Interviewer: We start with an antibody Fv against the protein with UniProt accession O46895.

Target: MGSNKIKNLVQYEIQDFVSLNKMDTKSHDSLNLNVSKKSRYLLHRVLTNQLINNRSGNACTKTRSEVEGGGKKPWKQKGTGNARAGSSNSPLWKGGGVTFGPKPRTFSNKTNKKERLLALTTALYLKSNNTKVINLDNLDFTNLKTRDLVIKCSNLIENYKKDQKILFVAEPTASGLWRYVKNISNVDLIYTTGLDLKKILQAHHIIFTCKALNDVKEVFNEQ

Starting design: VH: EVQLVESGGGLVKPGGSLRLSCAASGFTFDDYYMHWVRQAPGKGLEWVGEIRPSEGYTDYNEKFKSRFTISLDNSKNTLYLQMGSLRAEDTAVYYCARESFTLYDWGPGFYFDSWGQGTTVTVSS VL: DIVMTQSPDSLAVSLGERATISCKASQSVDYSGSSYMNWYQQKPGQPPKLLIYDASNRATGIPARFSGSGSGTDFTLTISSLEPEDFATYYCQQSSDWPYTFGQGTKLEIK

Backbone model:
């Protein structure tokens, strides 16, 4: 069997966030993204593990329905159940009557790291049509107001609707941006040191800073 | 309420072409993988192919890949199956179906949670 | 392609009795700790209706008498106490790899 992943080049036009009137010089940047051939299966597994690991204790089952219902996945019937993580509804565990937590803490961390990385690159590829790259070099945070940030986002994103979620991905040194983002209910921020698969997938629009894009190139080039 | 309504079936001669439609309503069309599944008279179900409207990525049962094309019109929330070089063995009821998985509600498995009523294609001389 | 083989092809069972339908995949349908095996019910003139997903989970609104089990290549649908509305054809379906494939169907008749 050949590789279960495919490299894809994604190109982005860099926009100046301050002016948005497109600079005289247009520049582009790109990412090589490994994309899983079974993208939705990979995303399902990694997200399920993320939700289980965020709970206190290991993957536990409920008392009366412990074998059948513990750790349910987040499904399309989200309002009808707890279908966030699917490890307890796996036939491998249900057949034994005793739920073993997936034991991610006792498995090879190297394997889990590679799988999480592939999920991140896959997710970014799937979101590439809704991803923008901006240059923040000229932004003066001391004079920026929350309302100005909202207006700039609405100008950057074609057909923007305020009920859509926007995710900024920024370099760690851009901490001034968080001060404004935190006051906007539909806007969130992650740093390149803490890429979060759930937030990437839930975003309707993703906005990288140029520096953040460069940071992730180094992270993703490590395989 | 999720609704899928197929149309465009009919009688066609061997070698002919036909385009089926599936009008979708009651859900965010761009979020889901959409599928075509067929059923020959008195026979079982056969997967034809899939498309994700937001991405336009398609995948086909290899059996049909050279003759069938799945496409869409996002402005009308409508899925299409273009069938060419039709053969008698293509006589079937054609269903469109919605797969449960989305990137925004990624927890459910991969199953067809909604089906249209089907449209009948008959290939006969 | 993953070949799905159901047994039996048809089954006659009395009301109130247990019915068991087997489905065997030509290769494992497990991926990342989940079994991607679904069960559908189809009545004449109607589209299929989801019963069980991921081998053992009942779909919303499906009575508790329907249950699914198995992993890897061997799966079972069980109806614990047959009712008149359960007369139908049942299909297993794998969604672990392309092309998605269905079993040939099992026609359930009430004696």
């Amino acid at each position: 069997m050949g590789s279960n992943k495919i490299k894809n080049l994604v190109q982005y036009e860099i926009q100046d966030f301050v002016s948005l009137n497109k600079m005289d010089t247009k520049s582009h940047d790109s990412l090589n993204l490994n994309v899983s051939k079974k993208s939705r299966y990979l995303l399902h597994r990694v997200l399920t593990n993320q939700l289980i690991n965020n709970r206190s204790g290991n993957a536990c089952t409920k008392t009366r329905s412990e074998v059948e219902g513990g750790g349910k996945k987040p499904w399309k019937q989200k309002g009808t159940g707890n279908a966030r993580a699917g490890s307890s509804n796996s036939p491998l565990w249900k057949g034994g009557g005793v739920t073993f937590g997936p034991k991610p803490r006792t498995f090879s961390n190297k394997t889990n790291k590679k799988e999480r990385l592939l999920a991140l690159t896959t997710a970014l590829y799937l979101k590439s049509n809704n991803t923008k790259v901006i240059n923040l070099d000229n932004l003066d945070f001391t004079n920026l107001k929350t309302r100005d940030l909202v207006i700039k986002c609405s100008n950057l994103i074609e057909n923007y609707k305020k009920d859509q979620k926007i995710l900024f991905v920024a370099e760690p040194t851009a901490s001034g941006l968080w001060r404004y983002v935190k006051n906007i209910s539909n806007v969130d921020l992650i740093y390149t040191t803490g890429l979060d698969l759930k937030k990437i997938l839930q975003a309707h629009h993703i906005i990288f800073t140029c520096k953040a894009l460069n940071d992730v190139k180094e992270v993703f080039n490590e395989q | 309420e999720v609704q899928l309504v197929e149309s465009g079936g009919g009688l066609v001669k061997p070698g002919g072409s036909l385009r089926l439609s599936c009008a979708a309503s009651g859900f965010t069309f761009d979020d889901y993988y959409m599928h075509w599944v067929r059923q020959a008279p008195g026979k079982g179900l056969e997967w034809v192919g899939e498309i994700r409207p937001s991405e336009g990525y398609t995948d086909y049962n290899e059996k049909f890949k050279s003759r069938f094309t799945i496409s869409l019109d996002n402005s009308k929330n409508t899925l299409y199956l273009q069938m060419g070089s039709l053969r008698a063995e293509d006589t079937a009821v054609y269903y469109c179906a919605r797969e449960s998985f989305t990137l925004y509600d990624w927890g459910p498995g991969f199953y067809f949670d909604s089906w249209g009523q089907g449209t009948t294609v008959t290939v006969s001389s | 392609d993953i070949v799905m083989t159901q047994s039996p092809d048809s089954l006659a069972v009395s009301l109130g009795e247990r019915a068991t339908i087997s489905c065997k995949a030509s290769q494992s349908v497990d991926y990342s700790g989940s079994s991607y095996m679904n069960w559908y019910q189809q009545k004449p003139g109607q589209p299929p209706k989801l019963l069980i997903y991921d081998a053992s989970n009942r779909a919303t609104g499906i009575p508790a008498r329907f249950s699914g089990s198995g992993s890897g290549t061997d799966f079972t649908l069980t109806i614990s106490s047959l009712e008149p509305e359960d007369f139908a054809t049942y299909y297993c379906q794998q969604s672990s790899d392309w092309p998605y494939t269905f079993g040939q169907g099992t026609k359930l008749e009430i004696k």

How does it sit?

Designer: Every structure and binding effect here is computed rather than observed. Numbering runs sequentially along each chain, and binder residues carry VH or VL.

The Fv sits against a target helix bearing R40, Y41 and H44. VH E50 and VH E99 form salt bridges with R40, VH F110 lies against all three, and VL Y100 hydrogen-bonds to R40 and Y41.

Interviewer: The first step is VH R52W, at a CDR-H2 arginine with no steady target contact. How does it affect the bound state?

Designer: Predicted stability is about the same, so the start remains the parent, our best design so far. The tryptophan grazes target L126 and the pose shifts. VH E55 gains hydrogen bonds to target S128 and N129 while VL Y100 loses its bond to Y41, changes that may offset each other.

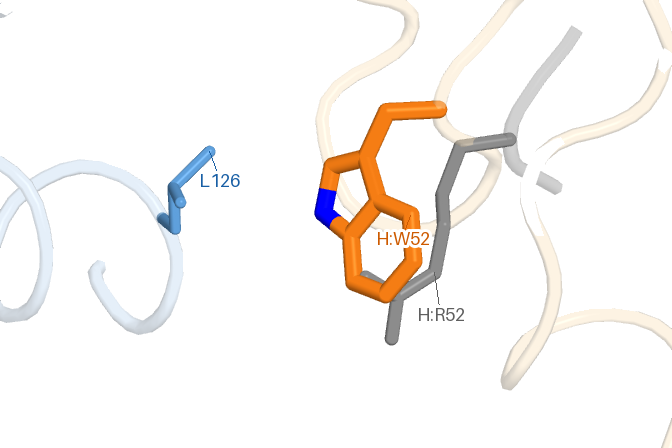
VH R52W beside target L126, with the old side chain gray, the new one orange and the target's residues blue. Throughout, dashed lines are the polar contacts of just the one model drawn; the text follows the consensus of the predictions, so the two can differ.

Interviewer: VL A55V changes a CDR-L2 alanine that also lacks steady contact. Is binding gained or reduced?

Designer: Neither, by prediction, and the parent stays. The valine does not engage the target either. In a shifted pose, VH Y57 and VH W106 gain hydrogen bonds to target K37 and H44 respectively, while VL S95 loses its bond to Y41.

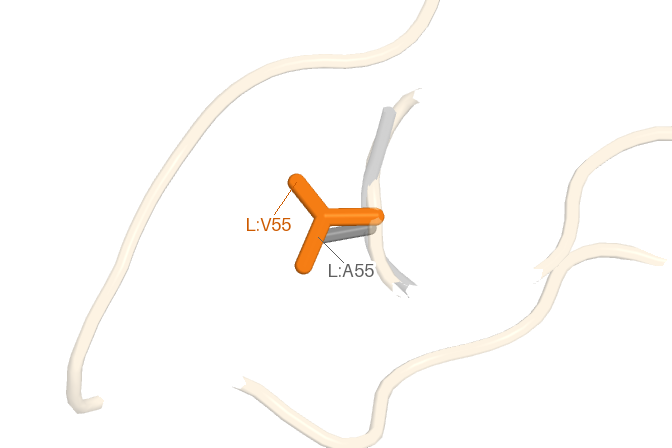
VL A55V, with the old binder laid onto the new pose and no target residue close enough to draw.

Interviewer: VH R52S puts serine in place of the noncontacting arginine. How does this variant bind compared with the parent?

Designer: It is predicted to bind more tightly and becomes the parent. Serine makes no steady contact itself, but the pose moves and the VH W106 backbone hydrogen-bonds to target H44. The benefit is probably indirect: a small residue may let the loops settle where arginine and tryptophan do not.

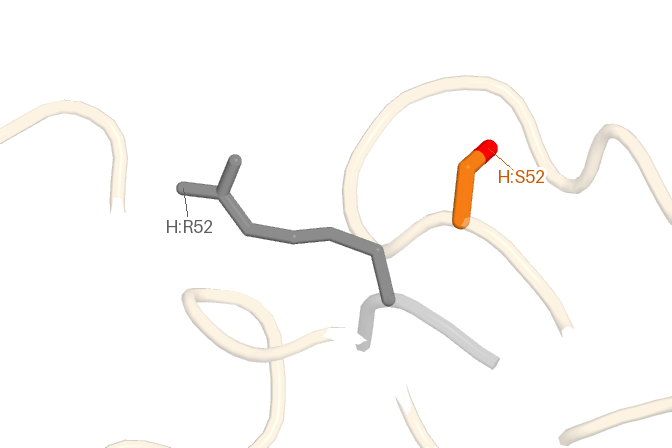
VH R52S, with no target residue near enough to show.

Interviewer: In VH P108L/VL W98D, the CDR-H3 proline brushes target H44 and the CDR-L3 tryptophan rests on target K38. What's the binding verdict?

Designer: Strongly unfavorable: predicted binding is far weaker, so neither edit is kept. No reliable pose emerges. Losing proline may loosen the loop, and aspartate cannot offer tryptophan's broad surface, but the effects cannot be separated.

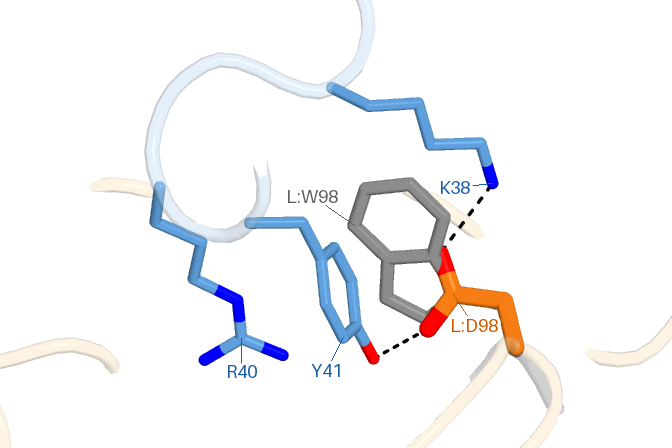
VL W98D with target K38, R40 and Y41, the old binder overlaid on the new pose.

Interviewer: VH Y57M replaces a CDR-H2 tyrosine that lightly touches target N8 and Y125. What happens to the bound state?

Designer: Its computed stability hardly changes, and the parent stands. Methionine finds no lasting contact. VH S54 gains hydrogen bonds to target L126 and N129, but bonds to target S39 and H44 disappear elsewhere, which suggests an even trade.

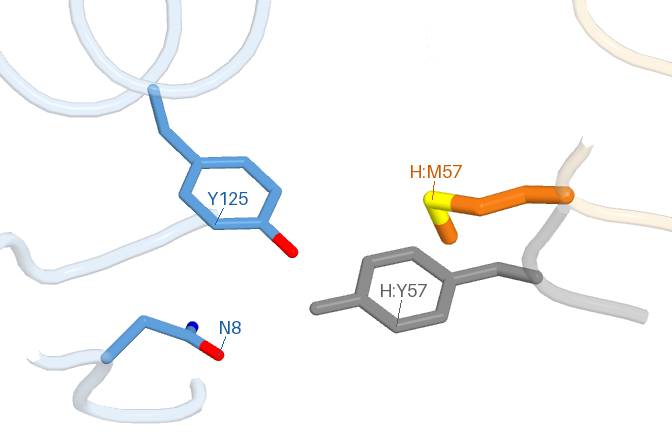
VH Y57M with target N8 and Y125.

Interviewer: VH Y57F removes just the hydroxyl from that lightly touching tyrosine. Does binding rise or fall?

Designer: It is predicted to stay about level, so tyrosine remains. The pose shifts, and phenylalanine has no steady partner. The hydroxyl seems to contribute little.

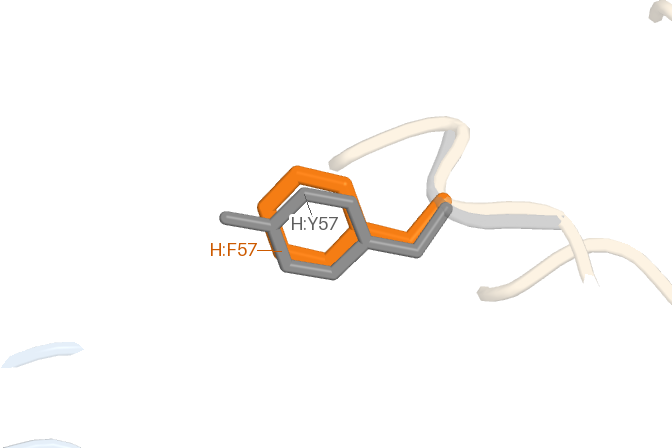
VH Y57F, with the old binder overlaid on the new pose and no target residue within drawing range.

Interviewer: VH E55S/Y57W changes that tyrosine together with a CDR-H2 glutamate lying against target L126. How does it compare with the parent?

Designer: It binds more tightly in the prediction, and both edits carry forward. The pose adjusts, with serine skimming target Y125 and tryptophan pressing against target I6, V35 and Y125. The larger ring may reach a hydrophobic patch that methionine and phenylalanine miss. Removing the glutamate could also help, so neither edit gets sole credit.

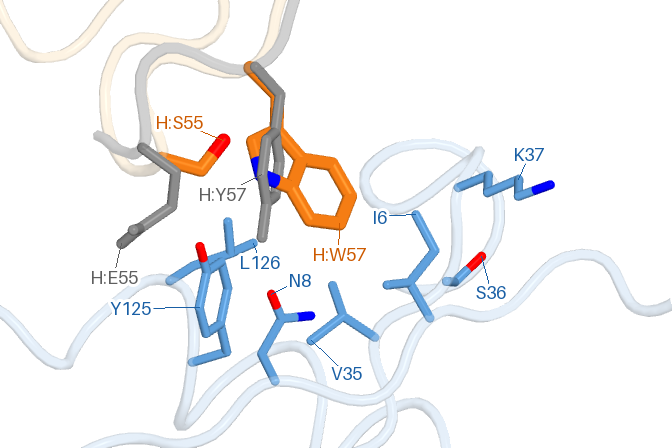
VH E55S/Y57W with target I6, N8, V35, S36, K37, Y125 and L126.

Interviewer: VH F110Y adds a hydroxyl to the CDR-H3 ring contacting target R40, Y41 and H44. What's the verdict?

Designer: Unfavorable, with much weaker binding expected, and the parent is retained. The complex cannot be placed with confidence. Perhaps the hydroxyl finds neither room nor a hydrogen-bond partner against the helix.

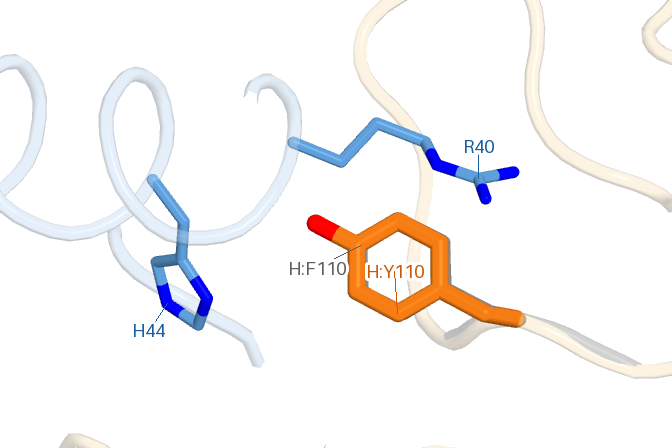
VH F110Y with target R40 and H44, the old binder laid onto the new pose.

Interviewer: VH F110H swaps that same helix-facing ring for histidine. What is the impact on the bound state?

Designer: It is predicted to be greatly destabilised, so phenylalanine stays. There is no dependable pose to inspect, but a smaller, more polar ring plausibly makes a poorer packing surface.

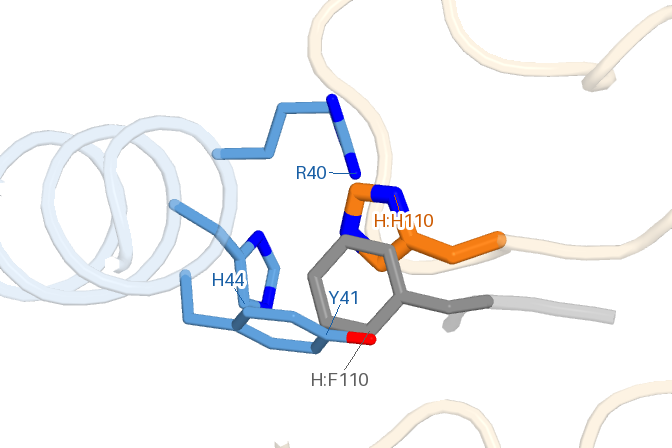
VH F110H with target R40, Y41 and H44.

Interviewer: VH F101D replaces another CDR-H3 phenylalanine, which leans on target R40. Is binding gained or reduced?

Designer: Sharply reduced, by prediction, and the edit is dropped. The pose is too uncertain to assign contacts. Aspartate might seem a natural partner for arginine, but VH E50 and VH E99 already pair with R40. Another acid may crowd like charges while sacrificing the ring's packing.

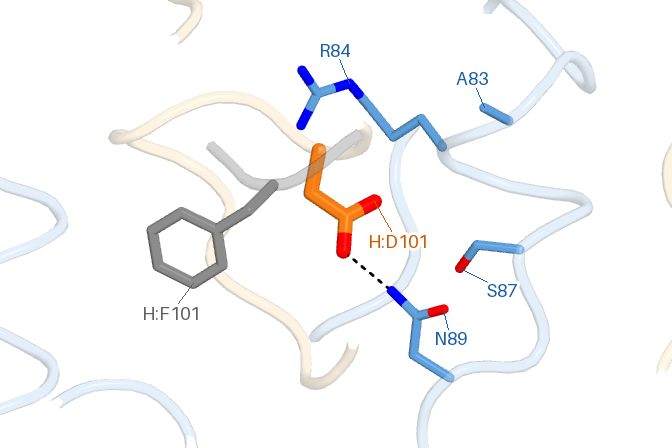
VH F101D with target A83, R84, S87 and N89, the old binder overlaid on the new pose.

Interviewer: VH G107T gives a side chain to a CDR-H3 glycine that just reaches target H44. How does this variant bind?

Designer: More tightly than the parent, as modelled, so it takes over. Threonine lightly touches target H44 and L51, and in the shifted pose VH F101 also meets target L43. Its own contacts are slight, so the gain may come from steadying or repositioning the loop.

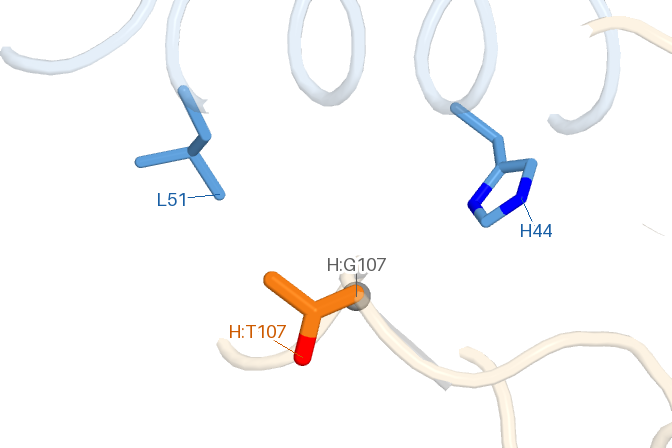
VH G107T with target H44 and L51, the old binder laid onto the new pose.

Interviewer: VL Y100V replaces the CDR-L3 tyrosine that hydrogen-bonds to target R40 and Y41. Your verdict?

Designer: Unfavorable: computed binding is far weaker, and tyrosine is kept. No trustworthy pose results. Valine is short and has no hydroxyl, so it probably forfeits both the hydrogen bonding and the ring's bulk.

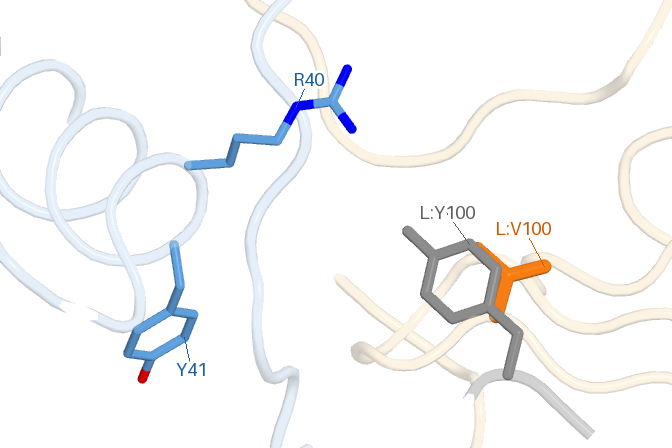
VL Y100V with target R40 and Y41.

Interviewer: VH F101Q changes the phenylalanine now resting on target R40 and L43. How does the bound state respond?

Designer: It is destabilised in the prediction, so the parent holds. Glutamine hydrogen-bonds to target R40 and H44 and lies against H44, but no longer covers L43. As the pose moves, CDR-H2 gains contacts, while VH Y33 loses its bond to target S39, VH E99 its packing against R40, and VH L103 its contact with L126. The new polar contacts apparently do not repay those losses.

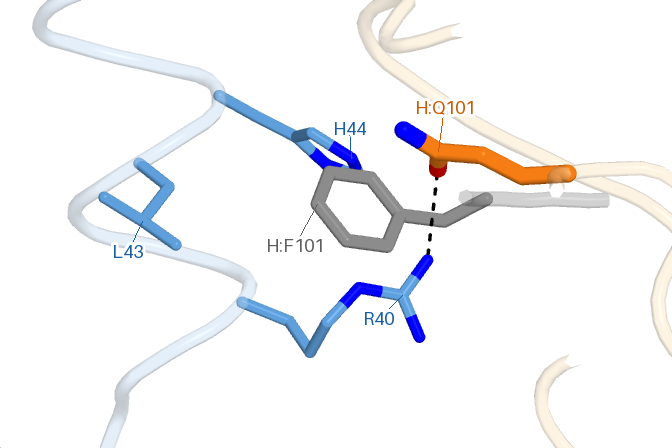
VH F101Q with target R40, L43 and H44.

Interviewer: VH F110W enlarges the ring against target R40, Y41 and H44. Is binding gained or lost?

Designer: Predicted binding falls steeply, and the parent is unchanged. No convincing pose is found, but tryptophan may be too bulky. Together with tyrosine and histidine, this suggests a site sensitive to both size and polarity.

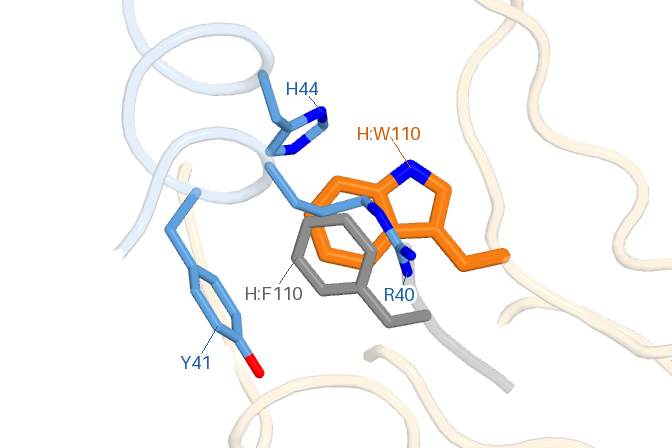
VH F110W with target R40, Y41 and H44.

Interviewer: Which design comes out best overall?

Designer: The one carrying VH R52S/E55S/Y57W/G107T, with VL unchanged. It is predicted to bind far better than the start, with moderate confidence in its modelled interface.

Final design: VH: EVQLVESGGGLVKPGGSLRLSCAASGFTFDDYYMHWVRQAPGKGLEWVGEISPSSGWTDYNEKFKSRFTISLDNSKNTLYLQMGSLRAEDTAVYYCARESFTLYDWTPGFYFDSWGQGTTVTVSS VL: DIVMTQSPDSLAVSLGERATISCKASQSVDYSGSSYMNWYQQKPGQPPKLLIYDASNRATGIPARFSGSGSGTDFTLTISSLEPEDFATYYCQQSSDWPYTFGQGTKLEIK

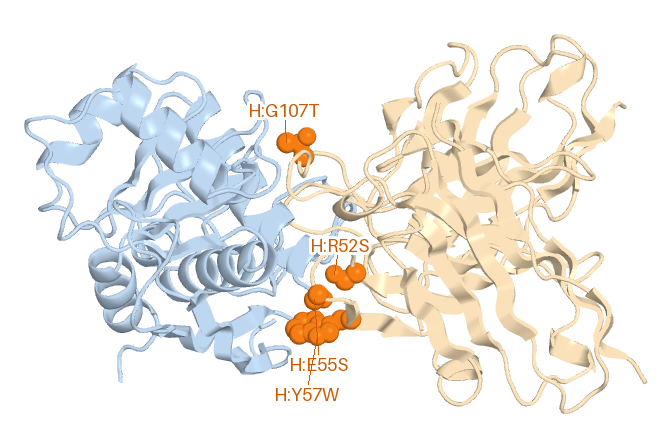
The whole final complex, with the target pale blue, the binder pale orange and side chains that differ from the start as orange spheres.

Interviewer: What does this target want from a binder?

Designer: The predictions favor a close fit around target R40, Y41 and H44. Glutamates at VH 50 and 99 pair with R40, phenylalanines at VH 101 and 110 supply packing, and tyrosines at VL 36 and 100 supply hydrogen bonds. Nearby, VH W106 covers target L47, L51 and K198.

Around that core, they favor serine at VH 52, threonine at VH 107, and serine at VH 55 together with tryptophan at VH 57, whose ring ends up against target I6, V35 and K37. They disfavor aspartate or glutamine at VH 101, even other aromatic rings at VH 110, valine at VL 100, and the combined edit VH P108L/VL W98D.